# Minibinder design against a Dyella DUF465 protein

The binder covers a mostly helical surface of a DUF465 domain-containing protein from Dyella, where leucines and aromatic side chains lie among charged residues, many of them arginines.

Target sequence: MHVIAELEQRLRDSRRLMALEEEHLRRVRDAGLDSTDAEWLLELRRRYIERLESRHDHIVARRMTAHANANVPLSTVSNEEVPQPQGISSHTV

Starting binder: MSEKEKAIIKAKIQAFGSKYYLDILEDGFLDTPEIKERFKNYLNNPLKELEKVGLEDDESAKAAKEVLKELNQ

Computed backbone of the complex, before any changes:
């Protein structure tokens, strides 16, 4: 429970940070500066988000396997709306 | 804009941008030698530029130093 919630919070925070980093990249370009490092940083953030999404997907899958083994309809009413890595947020542009 | 002003802006952008990655340090994402080395250079270069113009105590320089301290742990 705490691990899934913490990962979801980290994902939200990391996506907010990525938006700030996209703004930074724009500011670097608008200033006429070389943007290679800013582009590298944005890619680093994207890879970090992908890592977090993979960890979240893995943990959710383990929880679903444990739930299926128990064969108990616990909190199943909203499983379709349980955050999935693909369905948590809009695609980044 | 003068070349000095451009260099200060670049250094501040890079130094403040570095603080965004403190959360990544906890996860160990920066463990690879290649990522760490490039990230250290990204922080050190603006620190050197800020020192050259007497801004070693600027908030952006302090932020970059804090991230470097984390990386050396």
């Amino acid at each position: 429970m705490h691990v899934i919630a913490e990962l979801e919070q980290r994902l939200r925070d990391s996506r907010r940070l990525m938006a700030l980093e996209e703004e930074h990249l724009r500011r670097v370009r608008d200033a006429g500066l070389d943007s290679t490092d800013a582009e590298w940083l944005l890619e680093l953030r994207r890879r970090y988000i992908e890592r977090l999404e993979s960890r979240h997907d893995h943990i959710v899958a383990r929880r679903m396997t444990a739930h299926a083994n128990a064969n108990v309809p616990l909190s199943t009413v909203s499983n379709e709306e349980v955050p999935q890595p693909q369905g948590i947020s809009s695609h980044t542009v | 804009m003068s070349e000095k002003e451009k260099a200060i802006i670049k250094a501040k952008i890079q130094a403040f941008g570095s603080k965004y990655y403190l959360d990544i340090l906890e996860d160990g994402f920066l463990d690879t030698p290649e990522i760490k080395e490039r990230f250290k250079n990204y922080l050190n270069n603006p620190l050197k530029e800020l020192e050259k113009v007497g801004l070693e105590d600027d908030e952006s320089a302090k932020a970059a130093k804090e991230v470097l301290k984390e990386l050396n742990q």

All structures and binding outcomes here come from computation, and none from experiment.

At the start, the binder's first helix sets Ile13 against target His24 and Val28, Tyr21 against target Glu21 and Leu41, and Ile24 against target Arg45 and Tyr48. The following loop contributes Phe29. In the second helix, Ile35, Arg38, Phe39 and Tyr42 together cover target Asp37, Trp40, Leu41 and Leu44.

Each round mutates the parent sequence, meaning the best design so far, and is compared with it. Mutations carry forward only where a new parent is named.

## Round 1: F29M+I35D

F29M+I35D is predicted to be tolerated, with no clear gain, so the parent sequence stays. In the binder's loop, Met29 keeps the phenylalanine's contacts with target Leu44 and Tyr48 but trades Arg47 and Arg51 for Arg45. Binder position 35 shifts from target Leu44 to Trp40, which binder Leu30 now also reaches. Gains and losses may roughly cancel.

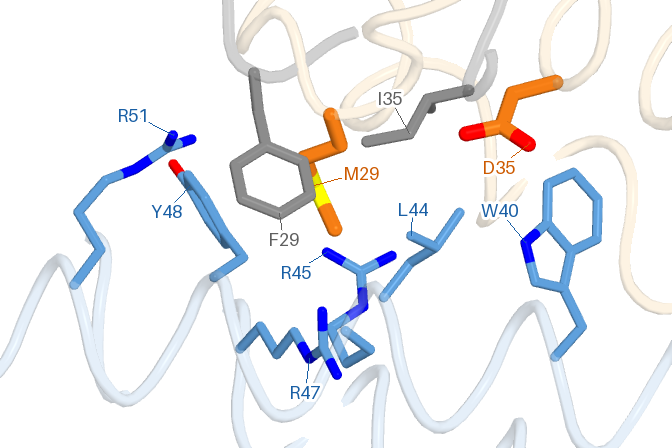
F29M+I35D near target Trp40, Leu44 and Tyr48, with old side chains gray, new ones orange and target residues blue. Dashes in these pictures mark polar contacts in a single prediction; the text follows the consensus of the predictions, so the two can differ.

## Round 2: I13Y

I13Y is predicted to be damaging. Binder Ile13 rests against target His24 and Val28, whereas the tyrosine variant cannot be placed reliably. The ring may be too bulky for this spot.

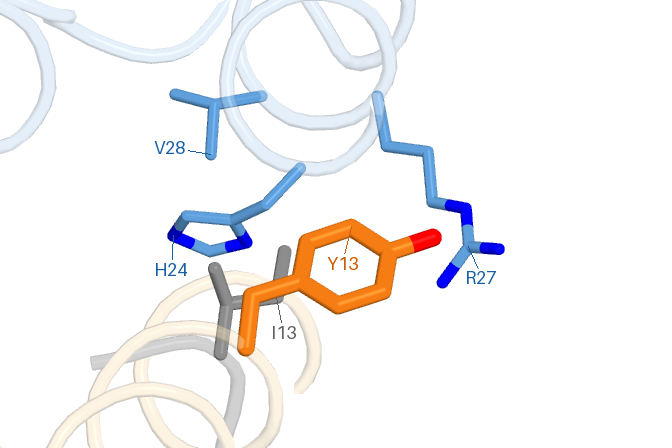
I13Y beside target His24, Arg27 and Val28.

## Round 3: Y21V

The prediction for Y21V is damaging. Binder Tyr21 lies against target Glu21 and Leu41 and hydrogen-bonds to the Leu41 backbone. Valine probably lacks the reach to replace it, though the variant's binding geometry is uncertain.

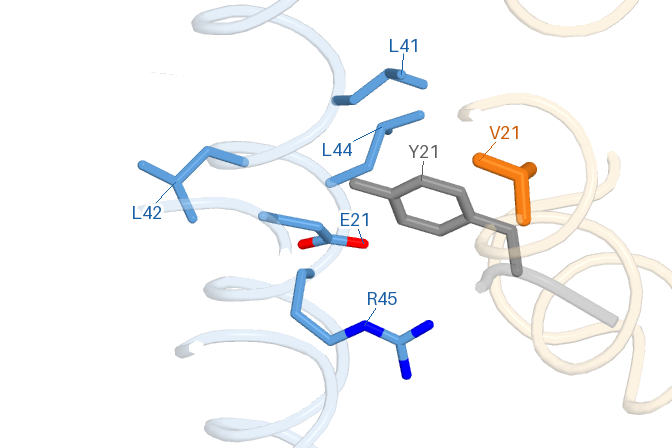
Y21V with target Glu21, Leu41 and Arg45.

## Round 4: I13K+D23T

Together, I13K+D23T are predicted to be damaging. Threonine cannot keep binder Asp23's salt bridge to target Arg45, and lysine brings positive charge near target Arg27 in place of a nonpolar contact. Either could be responsible, and no dependable model of the complex emerges.

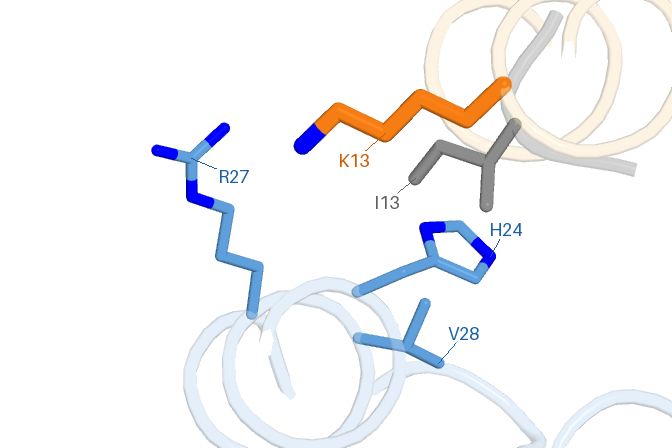
I13K near target His24, Arg27 and Val28.

## Round 5: F16G+I24L

F16G+I24L is predicted to be advantageous and gives a new parent sequence. Both sites are in the binder's first helix. Position 16 has no consistent target contact before or after, and Leu24 meets target Arg45 and Tyr48 as isoleucine does.

Elsewhere, binder Ile13 reaches target Arg27, binder Tyr42 gains a hydrogen bond to target His24, and binder Tyr21 loses its bond to the target backbone. The helix may settle differently, but neither mutation can be credited alone.

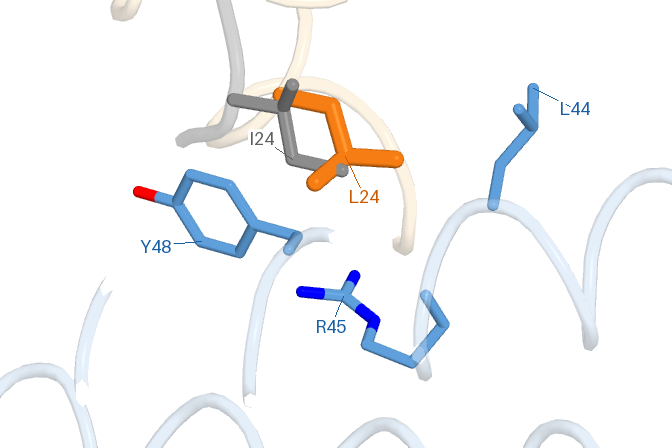
I24L beside target Leu44, Arg45 and Tyr48.

## Round 6: F29M+D31E

F29M+D31E has a damaging predicted effect. Binder Met29 retains target Arg47 and Tyr48 but gives up the ring's contacts with Leu44 and Arg51. Neither acid at binder loop position 31 engages the target steadily. Reduced cover of target Leu44 is one possible cause.

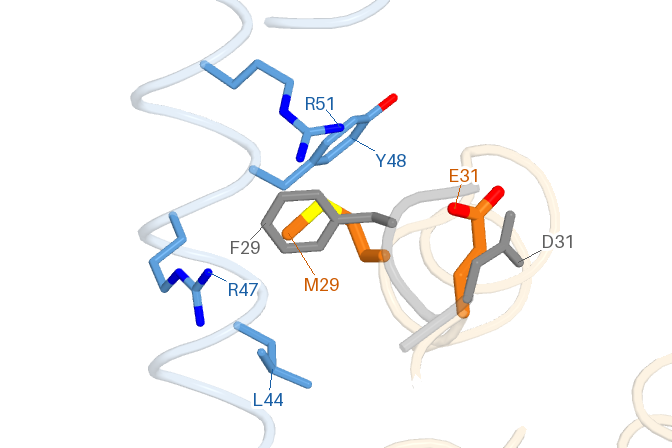
F29M+D31E with target Leu44, Arg47, Tyr48 and Arg51.

## Round 7: L24V+R38L

L24V+R38L is predicted to be strongly damaging. In the parent, binder Leu24 touches target Arg45 and Tyr48, while binder Arg38 pairs with target Asp37 and leans on Trp40. The variant has no trustworthy placement; both the shorter valine and the lost charge are plausible causes.

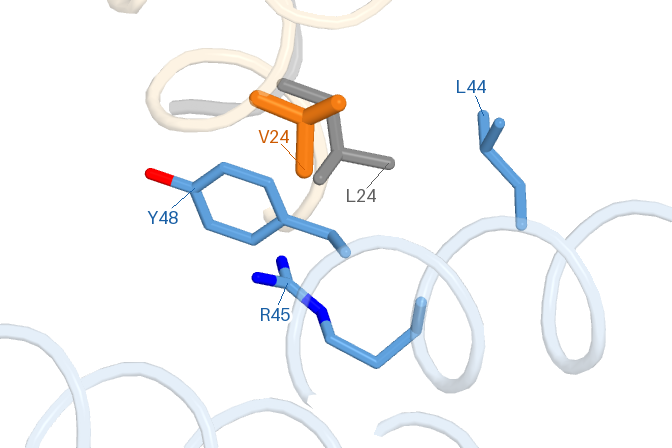
L24V near target Leu44, Arg45 and Tyr48.

## Round 8: Y21L

On its own, Y21L is predicted to be severely damaging. The tyrosine's fit against target Glu21 and Leu41 gives way to an uncertain arrangement. Taken with the valine result, this suggests that hydrophobicity cannot substitute for the long, flat aromatic side chain.

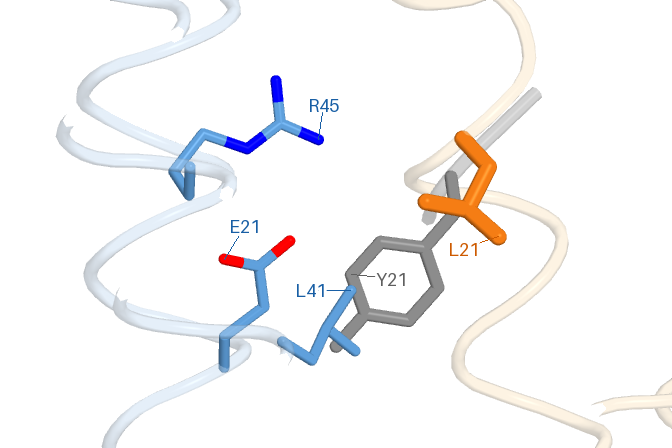
Y21L beside target Glu21, Leu41 and Arg45.

## Round 9: Y21V+Y42W

Y21V+Y42W comes out as strongly damaging in the prediction. Binder Val21 only grazes target Leu41 and no longer reaches Glu21. Binder Trp42 still covers target Asp37 and Leu41 but lacks the tyrosine's hydrogen bond to His24. Y21V is already unfavorable alone in an earlier parent, so the tryptophan's share is unclear.

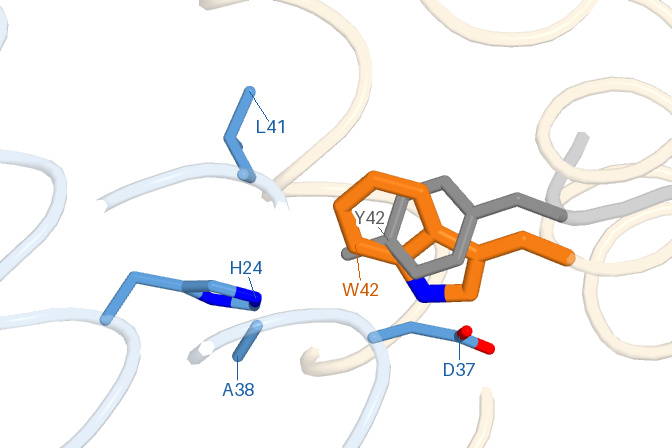
Y42W with target His24, Asp37 and Leu41.

## Round 10: R38V+F39M

R38V+F39M is predicted to be highly damaging. The binder's second helix loses both the arginine that pairs with target Asp37 and the ring that lies against target Trp40 and Leu41. Both losses may matter, but the new side chains cannot be located with confidence.

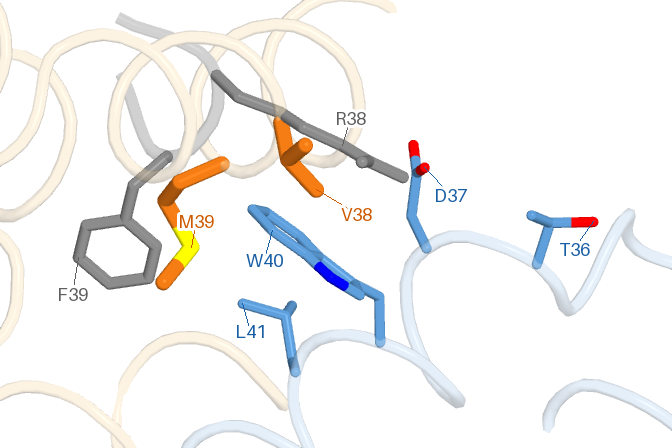
R38V+F39M near target Asp37, Trp40 and Leu41.

## Round 11: I13V+I35L

For I13V+I35L, the predicted effect is strongly damaging. In this parent, binder Ile13 touches target His24 and Arg27, and binder Ile35 touches target Trp40 and Leu44. Both swaps are chemically mild, and without a reliable structure the contacts do not explain so large a drop.

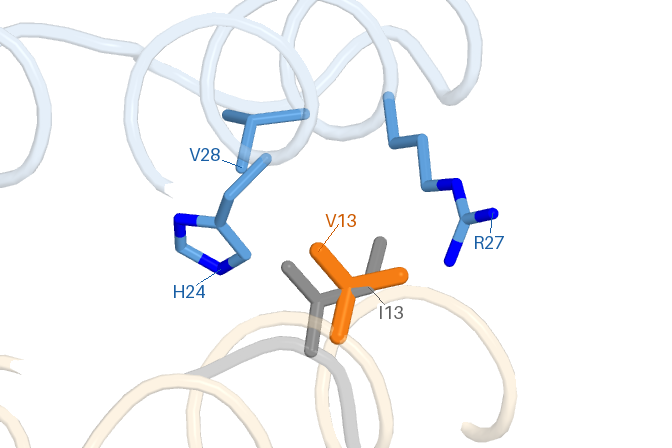
I13V beside target His24, Arg27 and Val28.

## Round 12: I35M+F39V

I35M+F39V is predicted to be damaging. Both binder positions still touch target Trp40, but Met35 lets go of target Leu44 and Val39 of target Leu41. Poorer burial of these leucines is a likely cost.

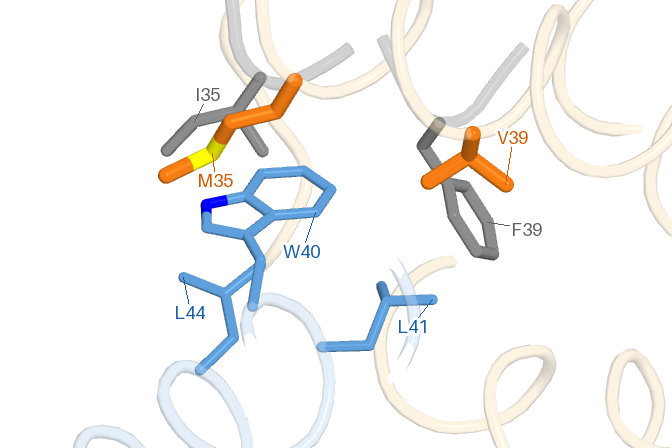
I35M+F39V with target Trp40, Leu41 and Leu44.

## Round 13: F29M+I35D

F29M+I35D, now on a parent carrying F16G+I24L, is predicted to be advantageous and gives the next parent sequence. Binder Met29 keeps target Arg47 and Tyr48 while losing Leu44 and Arg51. Binder Asp35 keeps target Trp40 and also releases Leu44.

Binder Leu30 now covers both target Trp40 and Leu44, which may compensate. In round 1, where the same pair is merely tolerated, it gains only Trp40. The value of a mutation can therefore depend on the surrounding sequence.

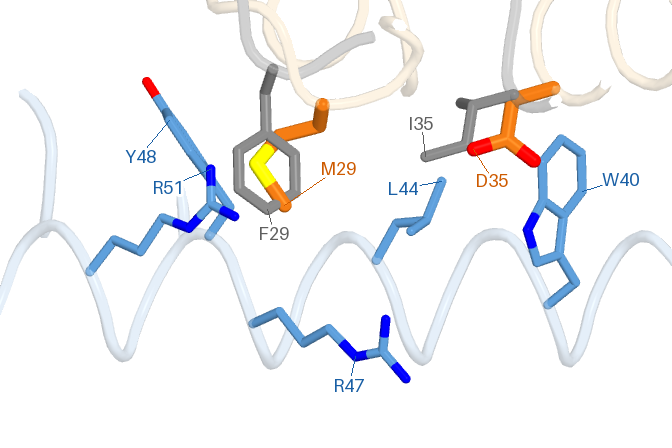
F29M+I35D near target Trp40, Leu44, Arg47 and Tyr48.

## Round 14: D27V+M29E

D27V+M29E is predicted to be tolerated but neutral, leaving the parent unchanged. Binder Val27 still touches target Tyr48 but loses the aspartate's hydrogen bond to it and salt bridge to target Arg10. Binder Glu29 leaves target Arg47 and pairs with Arg51, so one charge pair may offset the other.

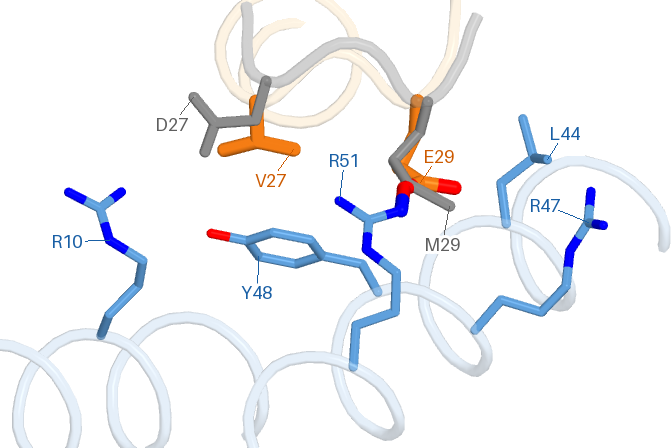
D27V+M29E with target Arg10, Arg47, Tyr48 and Arg51.

## Round 15: Y21N

Prediction marks Y21N as damaging. Binder Asn21 still touches target Leu41 and replaces packing against target Glu21 with a hydrogen bond. That bond apparently does not repay the loss of the ring's broad surface.

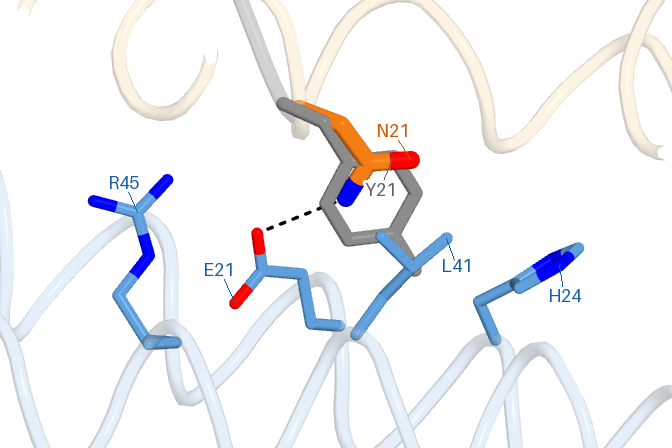
Y21N beside target Glu21, His24 and Leu41.

## Round 16: I13D

I13D is predicted to be advantageous, and the variant becomes the parent sequence. Where isoleucine simply rests against target Arg27 and Val28, binder Asp13 forms a salt bridge with Arg27 and both touches and hydrogen-bonds to target His24. This lone mutation earns the credit, probably because a short acid complements these polar neighbors.

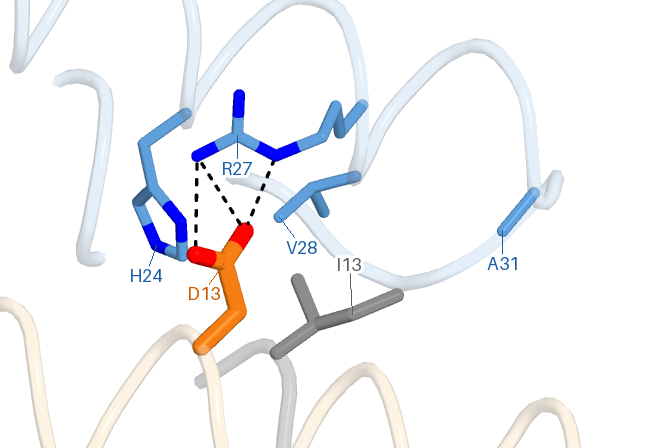
I13D near target His24, Arg27 and Val28.

## Round 17: D13I+D31E

D13I+D31E is predicted to be severely damaging. Binder Ile13 stays against target His24 and Arg27 but lacks the aspartate's polar bonds. Binder Glu31 gains a salt bridge to target Arg51, while binder Leu30 slips off target Leu44. The new charge pair seems insufficient to cover these losses.

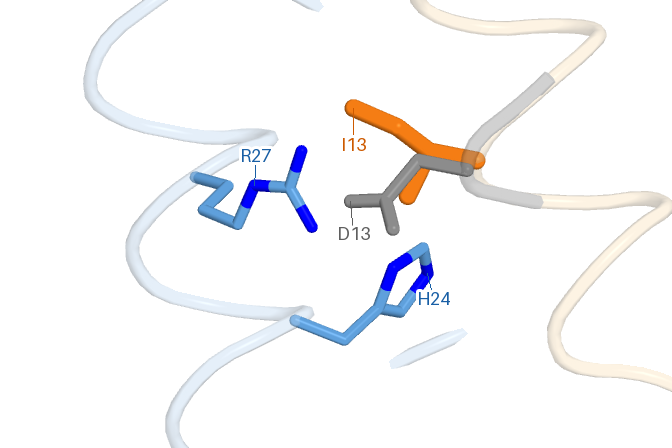
D13I with target His24 and Arg27.

## Round 18: D13I+K19Q

The pair D13I+K19Q is predicted to be damaging. Binder Ile13 touches target His24 and Arg27, with a backbone hydrogen bond to the histidine, but the salt bridge is gone. Binder position 19, in the first helix, has no lasting target contact either way, so removing the acid is the likelier cause.

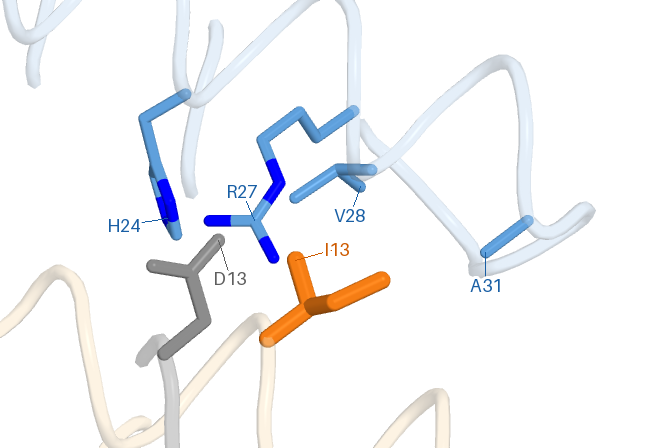
D13I beside target His24, Arg27 and Val28.

## Final design

The best design comes from round 16 and carries I13D+F16G+I24L+F29M+I35D. It is predicted to be far better than the start, with a confidently modelled interface.

Final binder: MSEKEKAIIKAKDQAGGSKYYLDLLEDGMLDTPEDKERFKNYLNNPLKELEKVGLEDDESAKAAKEVLKELNQ

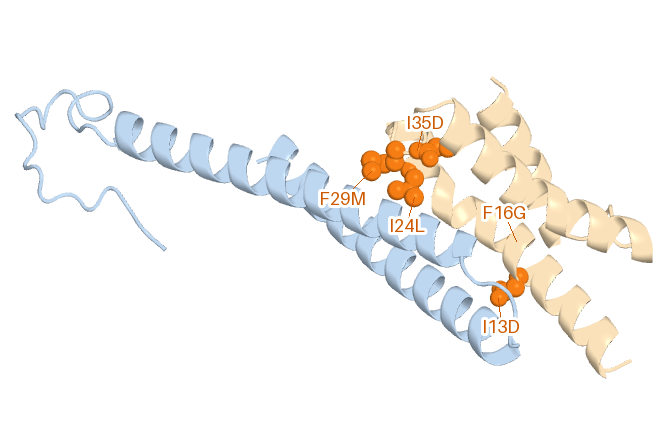
The final complex, with the target pale blue, the binder pale orange and side chains that differ from the start as orange spheres.

## What this target wants from a binder

The predictions favor nonpolar cover over target Trp40, Leu41, Leu44 and Tyr48, supplied by binder Tyr21, Leu24, Met29, Leu30, Phe39 and Tyr42. The case for tyrosine at 21 is clearest, since valine, leucine and asparagine each fare worse as single mutations. Support for the rings at 39 and 42 comes only from paired mutations, as do the benefits of Gly16 with Leu24 and of Met29 with Asp35.

Around that patch, they favor complementary charges, with the best evidence for binder Asp13 beside target His24 and Arg27. Binder Asp23 and Arg38, paired with target Arg45 and Asp37 respectively, also look worth keeping, although neither is tested alone. Binder positions 27 and 29 have more latitude, accepting valine and glutamate together.

On the binder, the predictions argue against shrinking the aromatics at 21 and 39, putting tyrosine or isoleucine in place of Asp13, and removing the charge at 38. Both variants containing D31E also fare worse, and each loses a contact with target Leu44. An added salt bridge or hydrogen bond does not ensure better predicted binding when existing contacts are given up with it.